The target is a Cyanovirin-N domain-containing protein from Rhizoctonia solani: MRFTTIVTLSFITAAFGAPFAKRQEQLNGNVLFCTERDFAGVCARTPPTDGGCKGLNDIFNRNISSFQIEPEGAFVCVLWSDANCQGSNPGGWIRASIADLSVINFENTASSYQCKSA

We start from this antibody Fv, numbered sequentially along each chain, whose residues are marked HC (heavy) or LC (light) while the target's go unmarked: VH: EVQLVESGGGLVQPGGSLRLSCAASGFDFRHSFMNWVRQAPGKGLEWVGQIMRIGNSWTTHYAESVKGRFTISRDDSKNSLYLQMNSLKTEDTAVYYCARLGGVPPNGMGYWGQGTTVTVSS VL: DIVMTQTPLSLSVTPGQPASISCKSSQSLLRYYEFTYLNWVLQKPGQSPQRLIYEASRRASGVPDRFSGSGSGTDFTLKISRVEAEDVGVYYCMQSFLTVTFGQGTKLEIK

The predicted pose of the binder on its target:
Amino acid sequence: MRFTTIVTLSFITAAFGAPFAKRQEQLNGNVLFCTERDFAGVCARTPPTDGGCKGLNDIFNRNISSFQIEPEGAFVCVLWSDANCQGSNPGGWIRASIADLSVINFENTASSYQCKSA
Amino acid sequence: EVQLVESGGGLVQPGGSLRLSCAASGFDFRHSFMNWVRQAPGKGLEWVGQIMRIGNSWTTHYAESVKGRFTISRDDSKNSLYLQMNSLKTEDTAVYYCARLGGVPPNGMGYWGQGTTVTVSS
Amino acid sequence: DIVMTQTPLSLSVTPGQPASISCKSSQSLLRYYEFTYLNWVLQKPGQSPQRLIYEASRRASGVPDRFSGSGSGTDFTLKISRVEAEDVGVYYCMQSFLTVTFGQGTKLEIK
Repeated sequence: MRFTTIVTLSFITAAFGAPFAKRQEQLNGNVLFCTERDFAGVCARTPPTDGGCKGLNDIFNRNISSFQIEPEGAFVCVLWSDANCQGSNPGGWIRASIADLSVINFENTASSYQCKSA
Repeated sequence: EVQLVESGGGLVQPGGSLRLSCAASGFDFRHSFMNWVRQAPGKGLEWVGQIMRIGNSWTTHYAESVKGRFTISRDDSKNSLYLQMNSLKTEDTAVYYCARLGGVPPNGMGYWGQGTTVTVSS
Repeated sequence: DIVMTQTPLSLSVTPGQPASISCKSSQSLLRYYEFTYLNWVLQKPGQSPQRLIYEASRRASGVPDRFSGSGSGTDFTLKISRVEAEDVGVYYCMQSFLTVTFGQGTKLEIK
């Protein structure tokens, strides 16, 4: 059984644009992302910054299939199809574990991500 | 429960061929990177190769010692990984493991089969 | 290719005493995102290998807390705070970013 992310729909305006790419405080906790579903393959784990855009580079660029916030509920994140938190996104904030990004139509799609305090 | 079961080992002459199989269960094999690792008698572990997904394509990589002679393939309908070994040499004598070496708990982590023995001898 | 060098290659330890194994990689294993692609694997006699430590310092499920890993970049250490009889076997460090490389192995024996 896979945990399904409870998507809280924020009424998203253009507030997620480039101005939030400036230096931000590091959030408590980590994002974990892996090239395969179920957190297999090549993985990375790193603390995000509050409001800061982070690139998915090298093997991870348009090549992740699972994404997790550790611990659950520590913060929320959004995945972006293009670098610098541009392009399309899956339409909601990720709050927990998505073992299979295809369930939100974003497997092997994300080039960047951005997180914020919940 | 993750299980990996190798088969197909045996005695073969130098220059011969052999095909190893690895039956997988207890995880989503269809989207998992897989590895072959071998261990010659009395020696350490040696990575043989892997099959991994990059974008929407499966890609293989091989240790230099086997490149051009060994081929990794998979059959997702049978949850099976294969190692085709051609032009075998006596130094290919080893126990061969299939392994899932990447990822993090609980579903991605190091899992190894019990191994199958290949003996290349005249 | 990345070369993984372990020292010592053999270790004989009195039960209850500590043990320490060093691993050095020819290239940094701290790659992107502050993730370290260094693992420790134990092969007990007559058994398949099993993963002990991932990300240099995180214990795999079911691994006793007497095992600890440390280090970053190119220099890594596995410590066993009190060696027990079931700890005998060969310990390998393993890098696993894209391709995989094992160290030579360190054989741990009980005196």

Every structure and outcome here is a model's prediction, plausible but never checked by measurement.

Our first trial pairs HC Asp28Glu with HC Phe33Gly. The aspartate only grazes Arg37 and Asp38, while the phenylalanine rests against Thr35, Glu36, Gly41 and Val42. The pair is computed to be favorable and becomes our template, the design we edit next. The glutamate makes no lasting contact, and the glycine keeps just a backbone hydrogen bond to Glu36. The ring seems dispensable, though these contacts don't explain the gain.

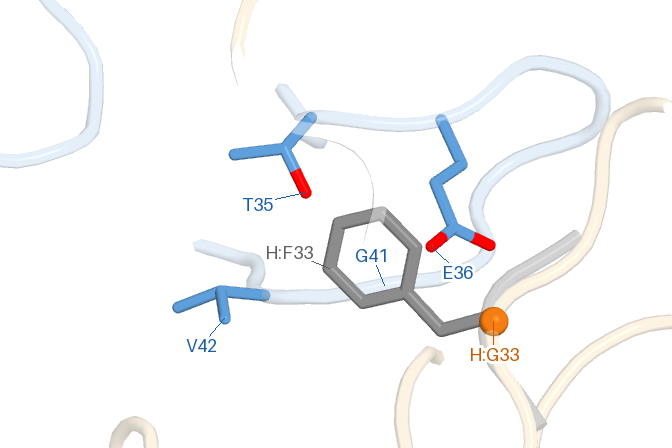
HC Phe33Gly, with the old side chain in gray, the new residue in orange, and target Thr35, Glu36, Gly41 and Val42 in blue. Throughout, dashed lines are the polar contacts of just the one model drawn; the text counts only contacts that most of the models share.

Next, LC Phe35Glu replaces a ring lying against Cys43, Ala44 and Arg45. Predicted binding is essentially unchanged, so the template stays. The glutamate touches Ala44 and hydrogen-bonds to the Arg45 backbone, perhaps offsetting the lost packing.

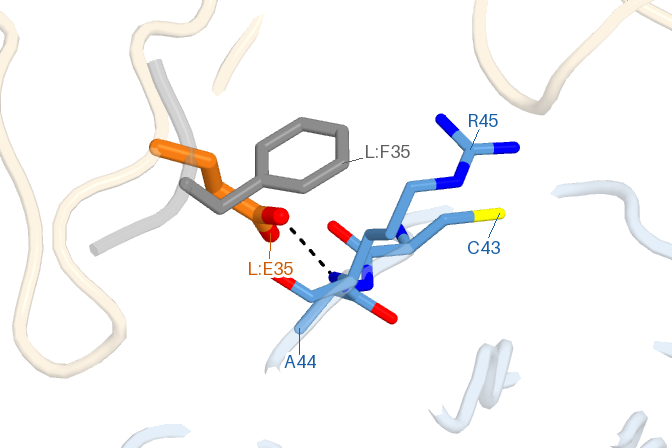
LC Phe35Glu beside target Cys43, Ala44 and Arg45.

Now take HC His31Trp, HC Asn107Lys, LC Tyr33Asp and LC Phe35Trp together. The histidine contacts Arg37, the asparagine Asp38, and the phenylalanine Cys43 through Arg45. The tyrosine nestles among target Phe33, Ala44, Thr46 and Phe60, hydrogen-bonding to the Gly55 and Asn57 backbones. The result is a large predicted loss. The aspartate has no stable contact, while the other replacements keep their packing partners, making removal of the tyrosine our main suspect.

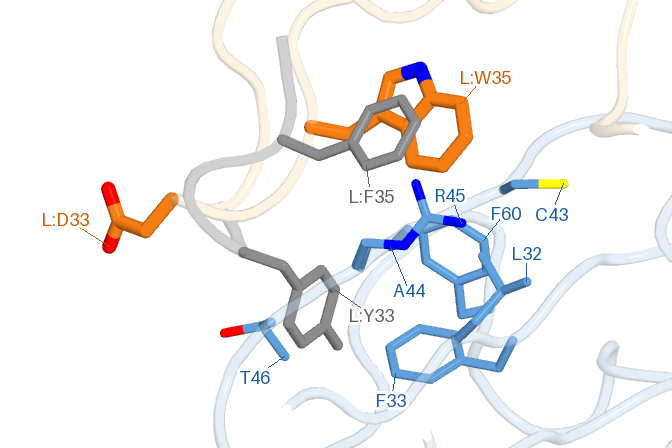
LC Tyr33Asp and LC Phe35Trp near target Phe33, Cys43 through Thr46, and Phe60.

LC Arg58Tyr changes an arginine that leans on Arg45 despite their shared positive charge. Predicted affinity is lower. The tyrosine removes the repulsion but finds no steady partner; a flexible side chain may fit here better than a ring.

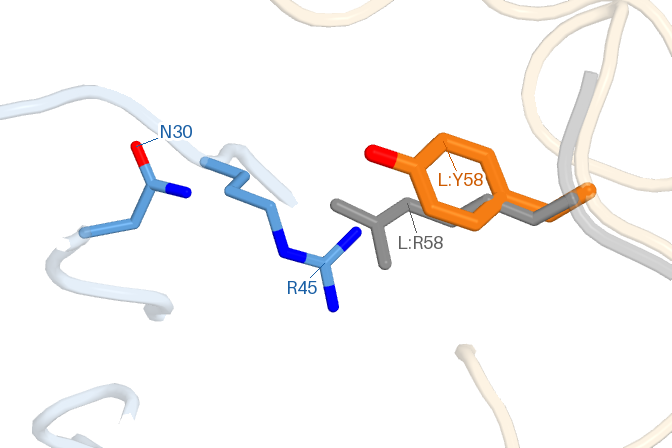
LC Arg58Tyr with target Asn30 and Arg45.

The fifth trial combines HC Gly33Ala, LC Phe35Leu, LC Glu55Lys and LC Phe97Leu. The glycine bonds to Glu36, the rings cover Val42 through Arg45, and the glutamate forms a salt bridge with Arg45. These edits are predicted to weaken binding greatly. No reliable complex emerges; charge reversal beside Arg45 is a plausible cause, but it is not tested alone.

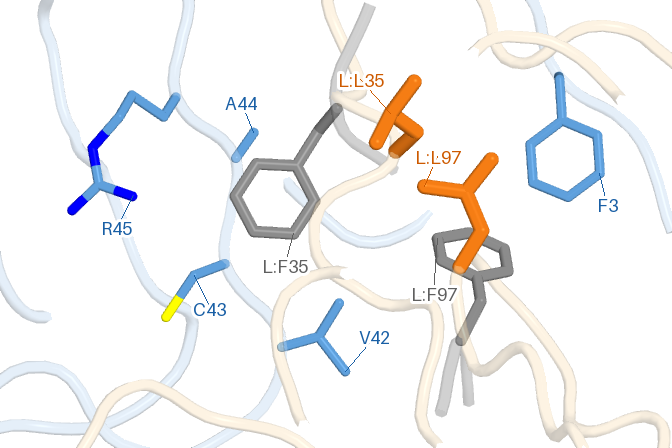
LC Phe35Leu and LC Phe97Leu near target Val42 through Arg45.

Then come HC His31Asn, HC Ser32His, HC Val104Tyr and LC Tyr37Phe. The histidine bonds to Arg37, the serine brushes Glu36, the valine sits against Leu32 and Cys43, and the tyrosine hydrogen-bonds to the Cys43 backbone. Predicted binding is sharply reduced. The model cannot place the antibody confidently, so crowding at HC 104 and loss of the LC Tyr37 hydroxyl remain guesses.

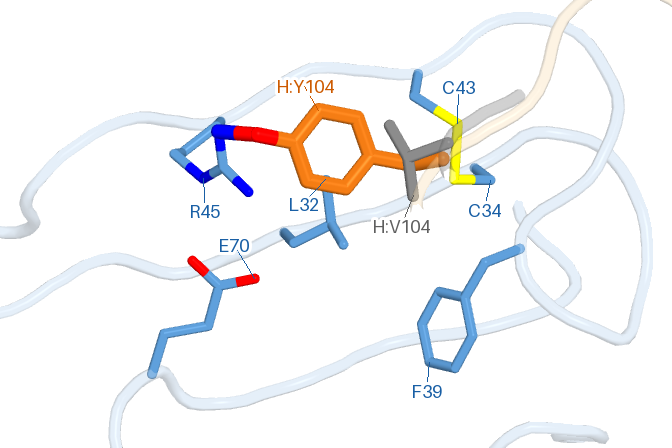
HC Val104Tyr among target Leu32, Phe39, Cys43 and Arg45.

HC Gly102Arg adds a side chain where glycine scarcely reaches Gly41. This is a predicted gain, and it enters the template. The arginine lies against Gly41 and Val42, suggesting that its long side chain helps by covering more surface.

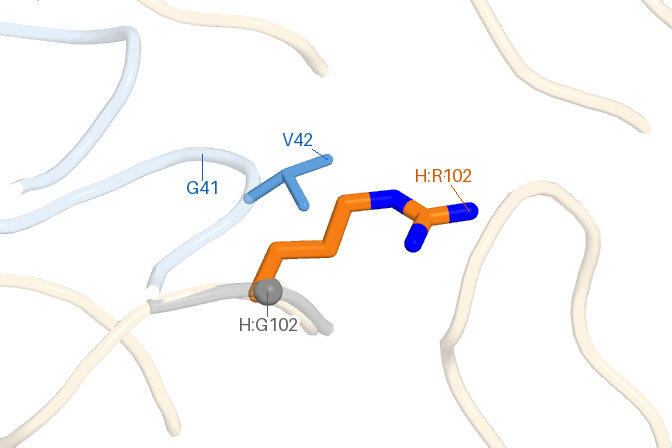
HC Gly102Arg beside target Gly41 and Val42.

On that template we try HC Ser32Trp, HC Gly33Lys, HC Arg102His and HC Gly103Trp. The first two positions adjoin Glu36, the arginine covers Gly41 and Val42, and HC Gly103 bonds backbone to backbone with Gly41. The set is computed to be highly unfavorable. There is no dependable bound structure, possibly because so much bulk prevents the backbones from approaching.

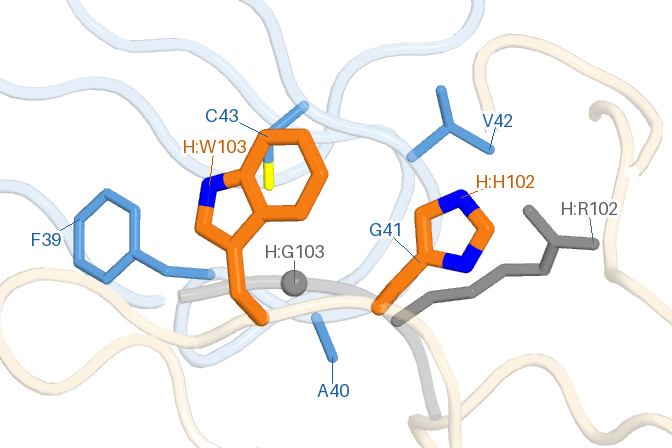
HC Arg102His and HC Gly103Trp along target Phe39 through Cys43.

The ninth trial brings HC Glu28Lys, HC Gly103Thr, LC Tyr32Phe and LC Arg58Lys. The glutamate has no steady partner, the glycine bonds to Gly41, the tyrosine touches Asp58, and the arginine leans on Arg45. Predicted affinity is higher, and all four edits join the template.

LC Phe32 now reaches Val42, Ile59 and Phe60 as well as Asp58, a largely hydrophobic patch that may suit a ring without a hydroxyl. HC Thr103 trades the Gly41 bond for packing against Ala40, HC Lys28 grazes Asp38, and LC Lys58 stays near Arg45. HC His31 also gains hydrogen bonds to Asp38 and the Arg37 backbone. We cannot credit any one edit.

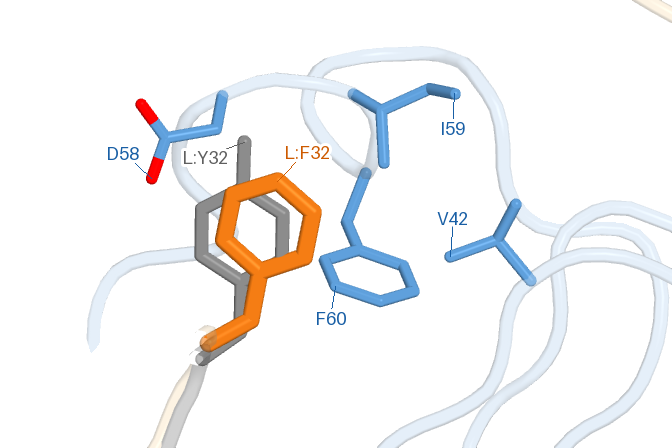
LC Tyr32Phe with target Val42, Asp58, Ile59 and Phe60.

HC Gly55Ser alters a residue whose backbone hydrogen-bonds to Asn63 and Asn108. A large predicted loss follows, and the binding arrangement becomes uncertain. Perhaps this loop needs a bend, or a close approach, that glycine allows.

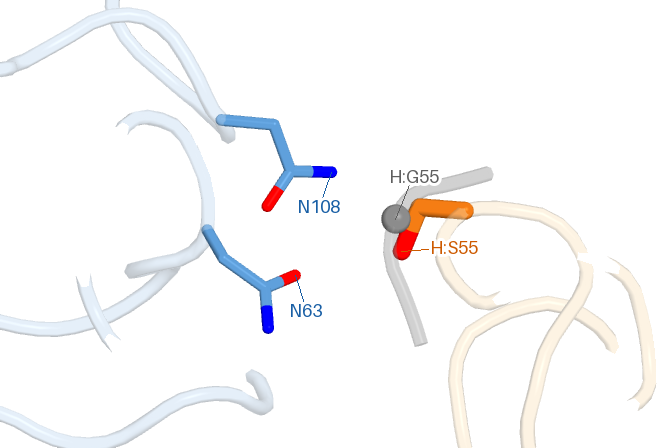
HC Gly55Ser near target Asn63 and Asn108.

What about HC Val104Trp? The valine fits against Leu32 and Cys43, its backbone bonded to that of Phe39. Predicted affinity is far lower. No convincing complex forms in the model, probably because tryptophan is too large for this space.

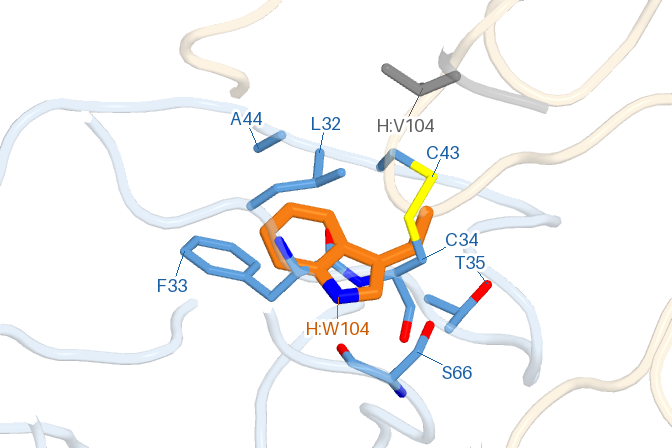
HC Val104Trp overlaid on the template's pose, near target Leu32 through Thr35, Cys43 and Ala44.

We turn to HC Gly33Tyr, HC Arg53Gln, LC Tyr33Arg and LC Leu98Asn. Both HC residues bond through their backbones to Glu36, the tyrosine occupies its site by target Phe33 and Phe60, and the leucine skims Val42 and Ile59. The combination is predicted to weaken binding severely. Without a trustworthy structure, we can only suspect the lost tyrosine or the bulk at HC 33.

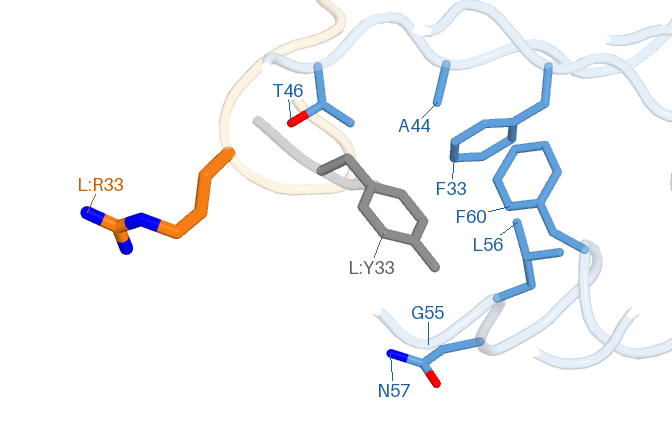
LC Tyr33Arg overlaid on the template's pose, among target Phe33, Ala44, Thr46 and Phe60.

HC Ser32Lys replaces a serine that now rests against Glu36. This is computed to be strongly unfavorable. The lysine touches Ala40 and forms a salt bridge with Asp38, but HC His31 loses its hold on Asp38 and its backbone bond to Arg37. The new charge pair seems to displace more valuable contacts.

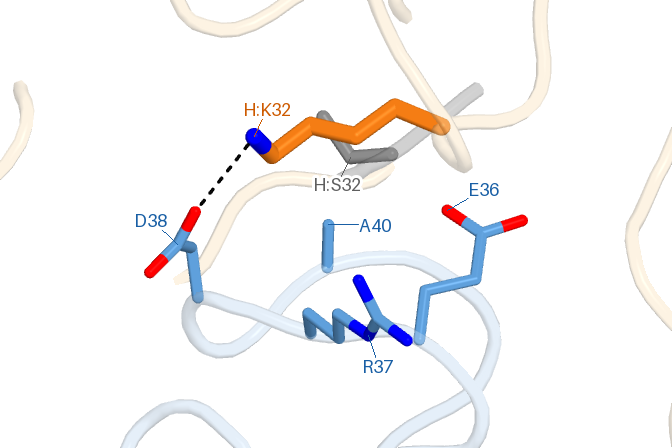
HC Ser32Lys with target Glu36, Arg37, Asp38 and Ala40.

With HC Arg102Tyr, we exchange a residue that both presses against Gly41 and shares a backbone hydrogen bond with it. Predicted binding is reduced. The tyrosine merely brushes Phe39 and Ala40, and LC Phe32 loses Ile59 and Phe60. A rigid ring may follow this surface less well than arginine.

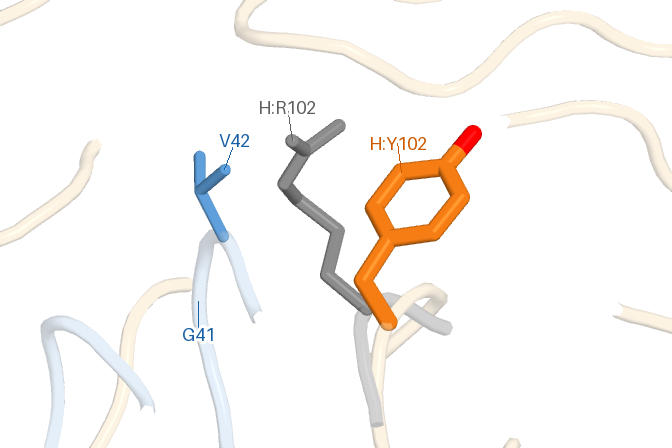
HC Arg102Tyr beside target Gly41 and Val42.

Another trial pairs HC Val104Tyr with LC Phe32His. The valine contacts Leu32, Cys43 and the Phe39 backbone; the phenylalanine spans Val42 and Asp58 through Phe60. We get a predicted loss. The tyrosine lies against Leu32, Cys43 and Arg45 but lacks the Phe39 bond, HC Pro105 loses its bond to Arg45, and the histidine retains only Asp58. Either a shifted HC loop or poorer hydrophobic coverage could be responsible.

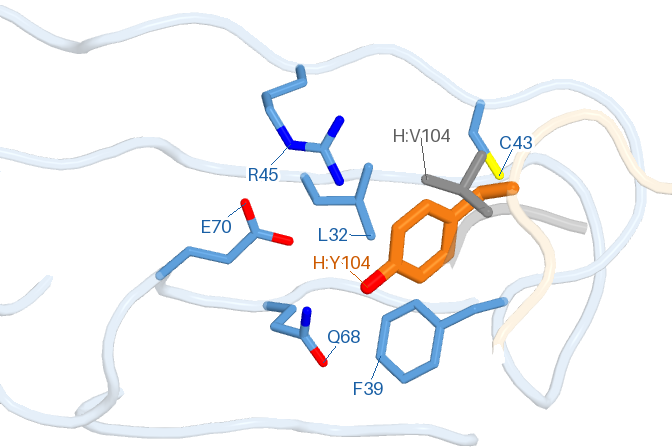
HC Val104Tyr near target Leu32, Phe39, Cys43 and Arg45.

Now consider HC Pro105Glu, HC Asn107Leu, LC Phe32Arg and LC Tyr33Ile. The proline's backbone bonds to Arg45, the asparagine touches Phe39 and hydrogen-bonds to Gln68, and both rings meet the surface around Phe60. Predicted affinity is much lower. The arginine just reaches Asn57 and the other replacements make no lasting contact, so the loss probably reflects missing packing and hydrogen bonds together.

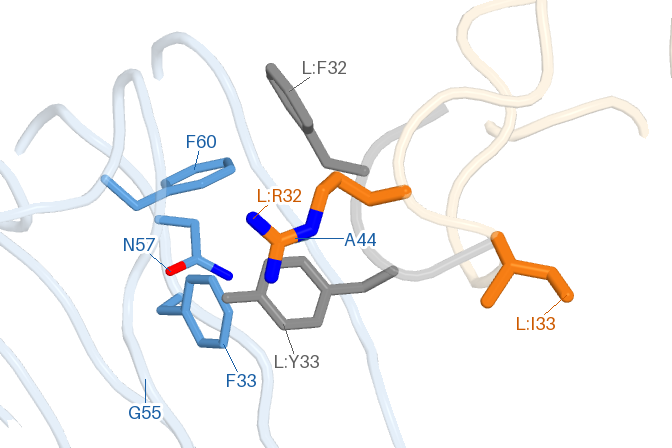
LC Tyr33Ile and LC Phe32Arg near target Phe33, Asn57 and Phe60, with the template overlaid on the new pose.

The best design is therefore the ninth trial's, with predicted binding much improved over the start. Relative to that start, it carries HC Asp28Lys, HC Phe33Gly, HC Gly102Arg, HC Gly103Thr, LC Tyr32Phe and LC Arg58Lys: VH: EVQLVESGGGLVQPGGSLRLSCAASGFKFRHSGMNWVRQAPGKGLEWVGQIMRIGNSWTTHYAESVKGRFTISRDDSKNSLYLQMNSLKTEDTAVYYCARLRTVPPNGMGYWGQGTTVTVSS VL: DIVMTQTPLSLSVTPGQPASISCKSSQSLLRFYEFTYLNWVLQKPGQSPQRLIYEASKRASGVPDRFSGSGSGTDFTLKISRVEAEDVGVYYCMQSFLTVTFGQGTKLEIK

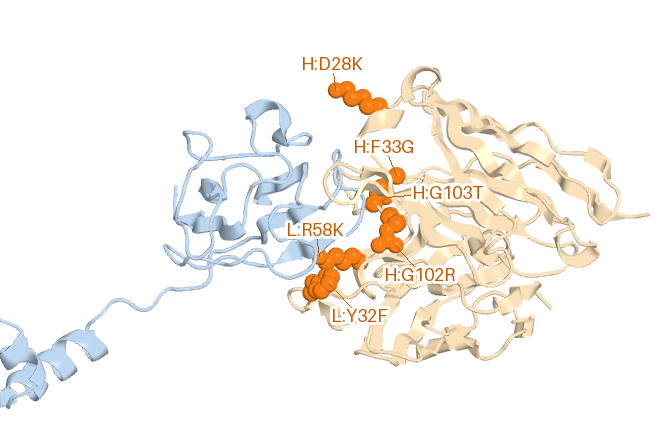
The final complex, with the target pale blue, the antibody pale orange, and side chains that differ from the start as orange spheres.

So what does this target want? The predictions favor aromatic rings around Phe60: LC Phe32 for the hydrophobic patch, and LC Tyr33 for both packing and hydrogen bonds to the target backbone. They also favor keeping LC Tyr37 at Cys43 and acidic LC Glu55 opposite Arg45, though all these preferences come from combined edits. LC 35 is more forgiving, accepting glutamate for phenylalanine.

The HC relies heavily on backbone hydrogen bonds. Single edits favor a small serine at HC 32, glycine at HC 55, a long, flexible arginine at HC 102 and a compact valine at HC 104. Combined edits suggest keeping HC Gly33 by Glu36, along with polar HC His31 and HC Asn107. The predictions argue against bulk at HC 32 and HC 104, against tyrosine at HC 102 or LC 58, and against adding a salt bridge at the cost of existing hydrogen bonds.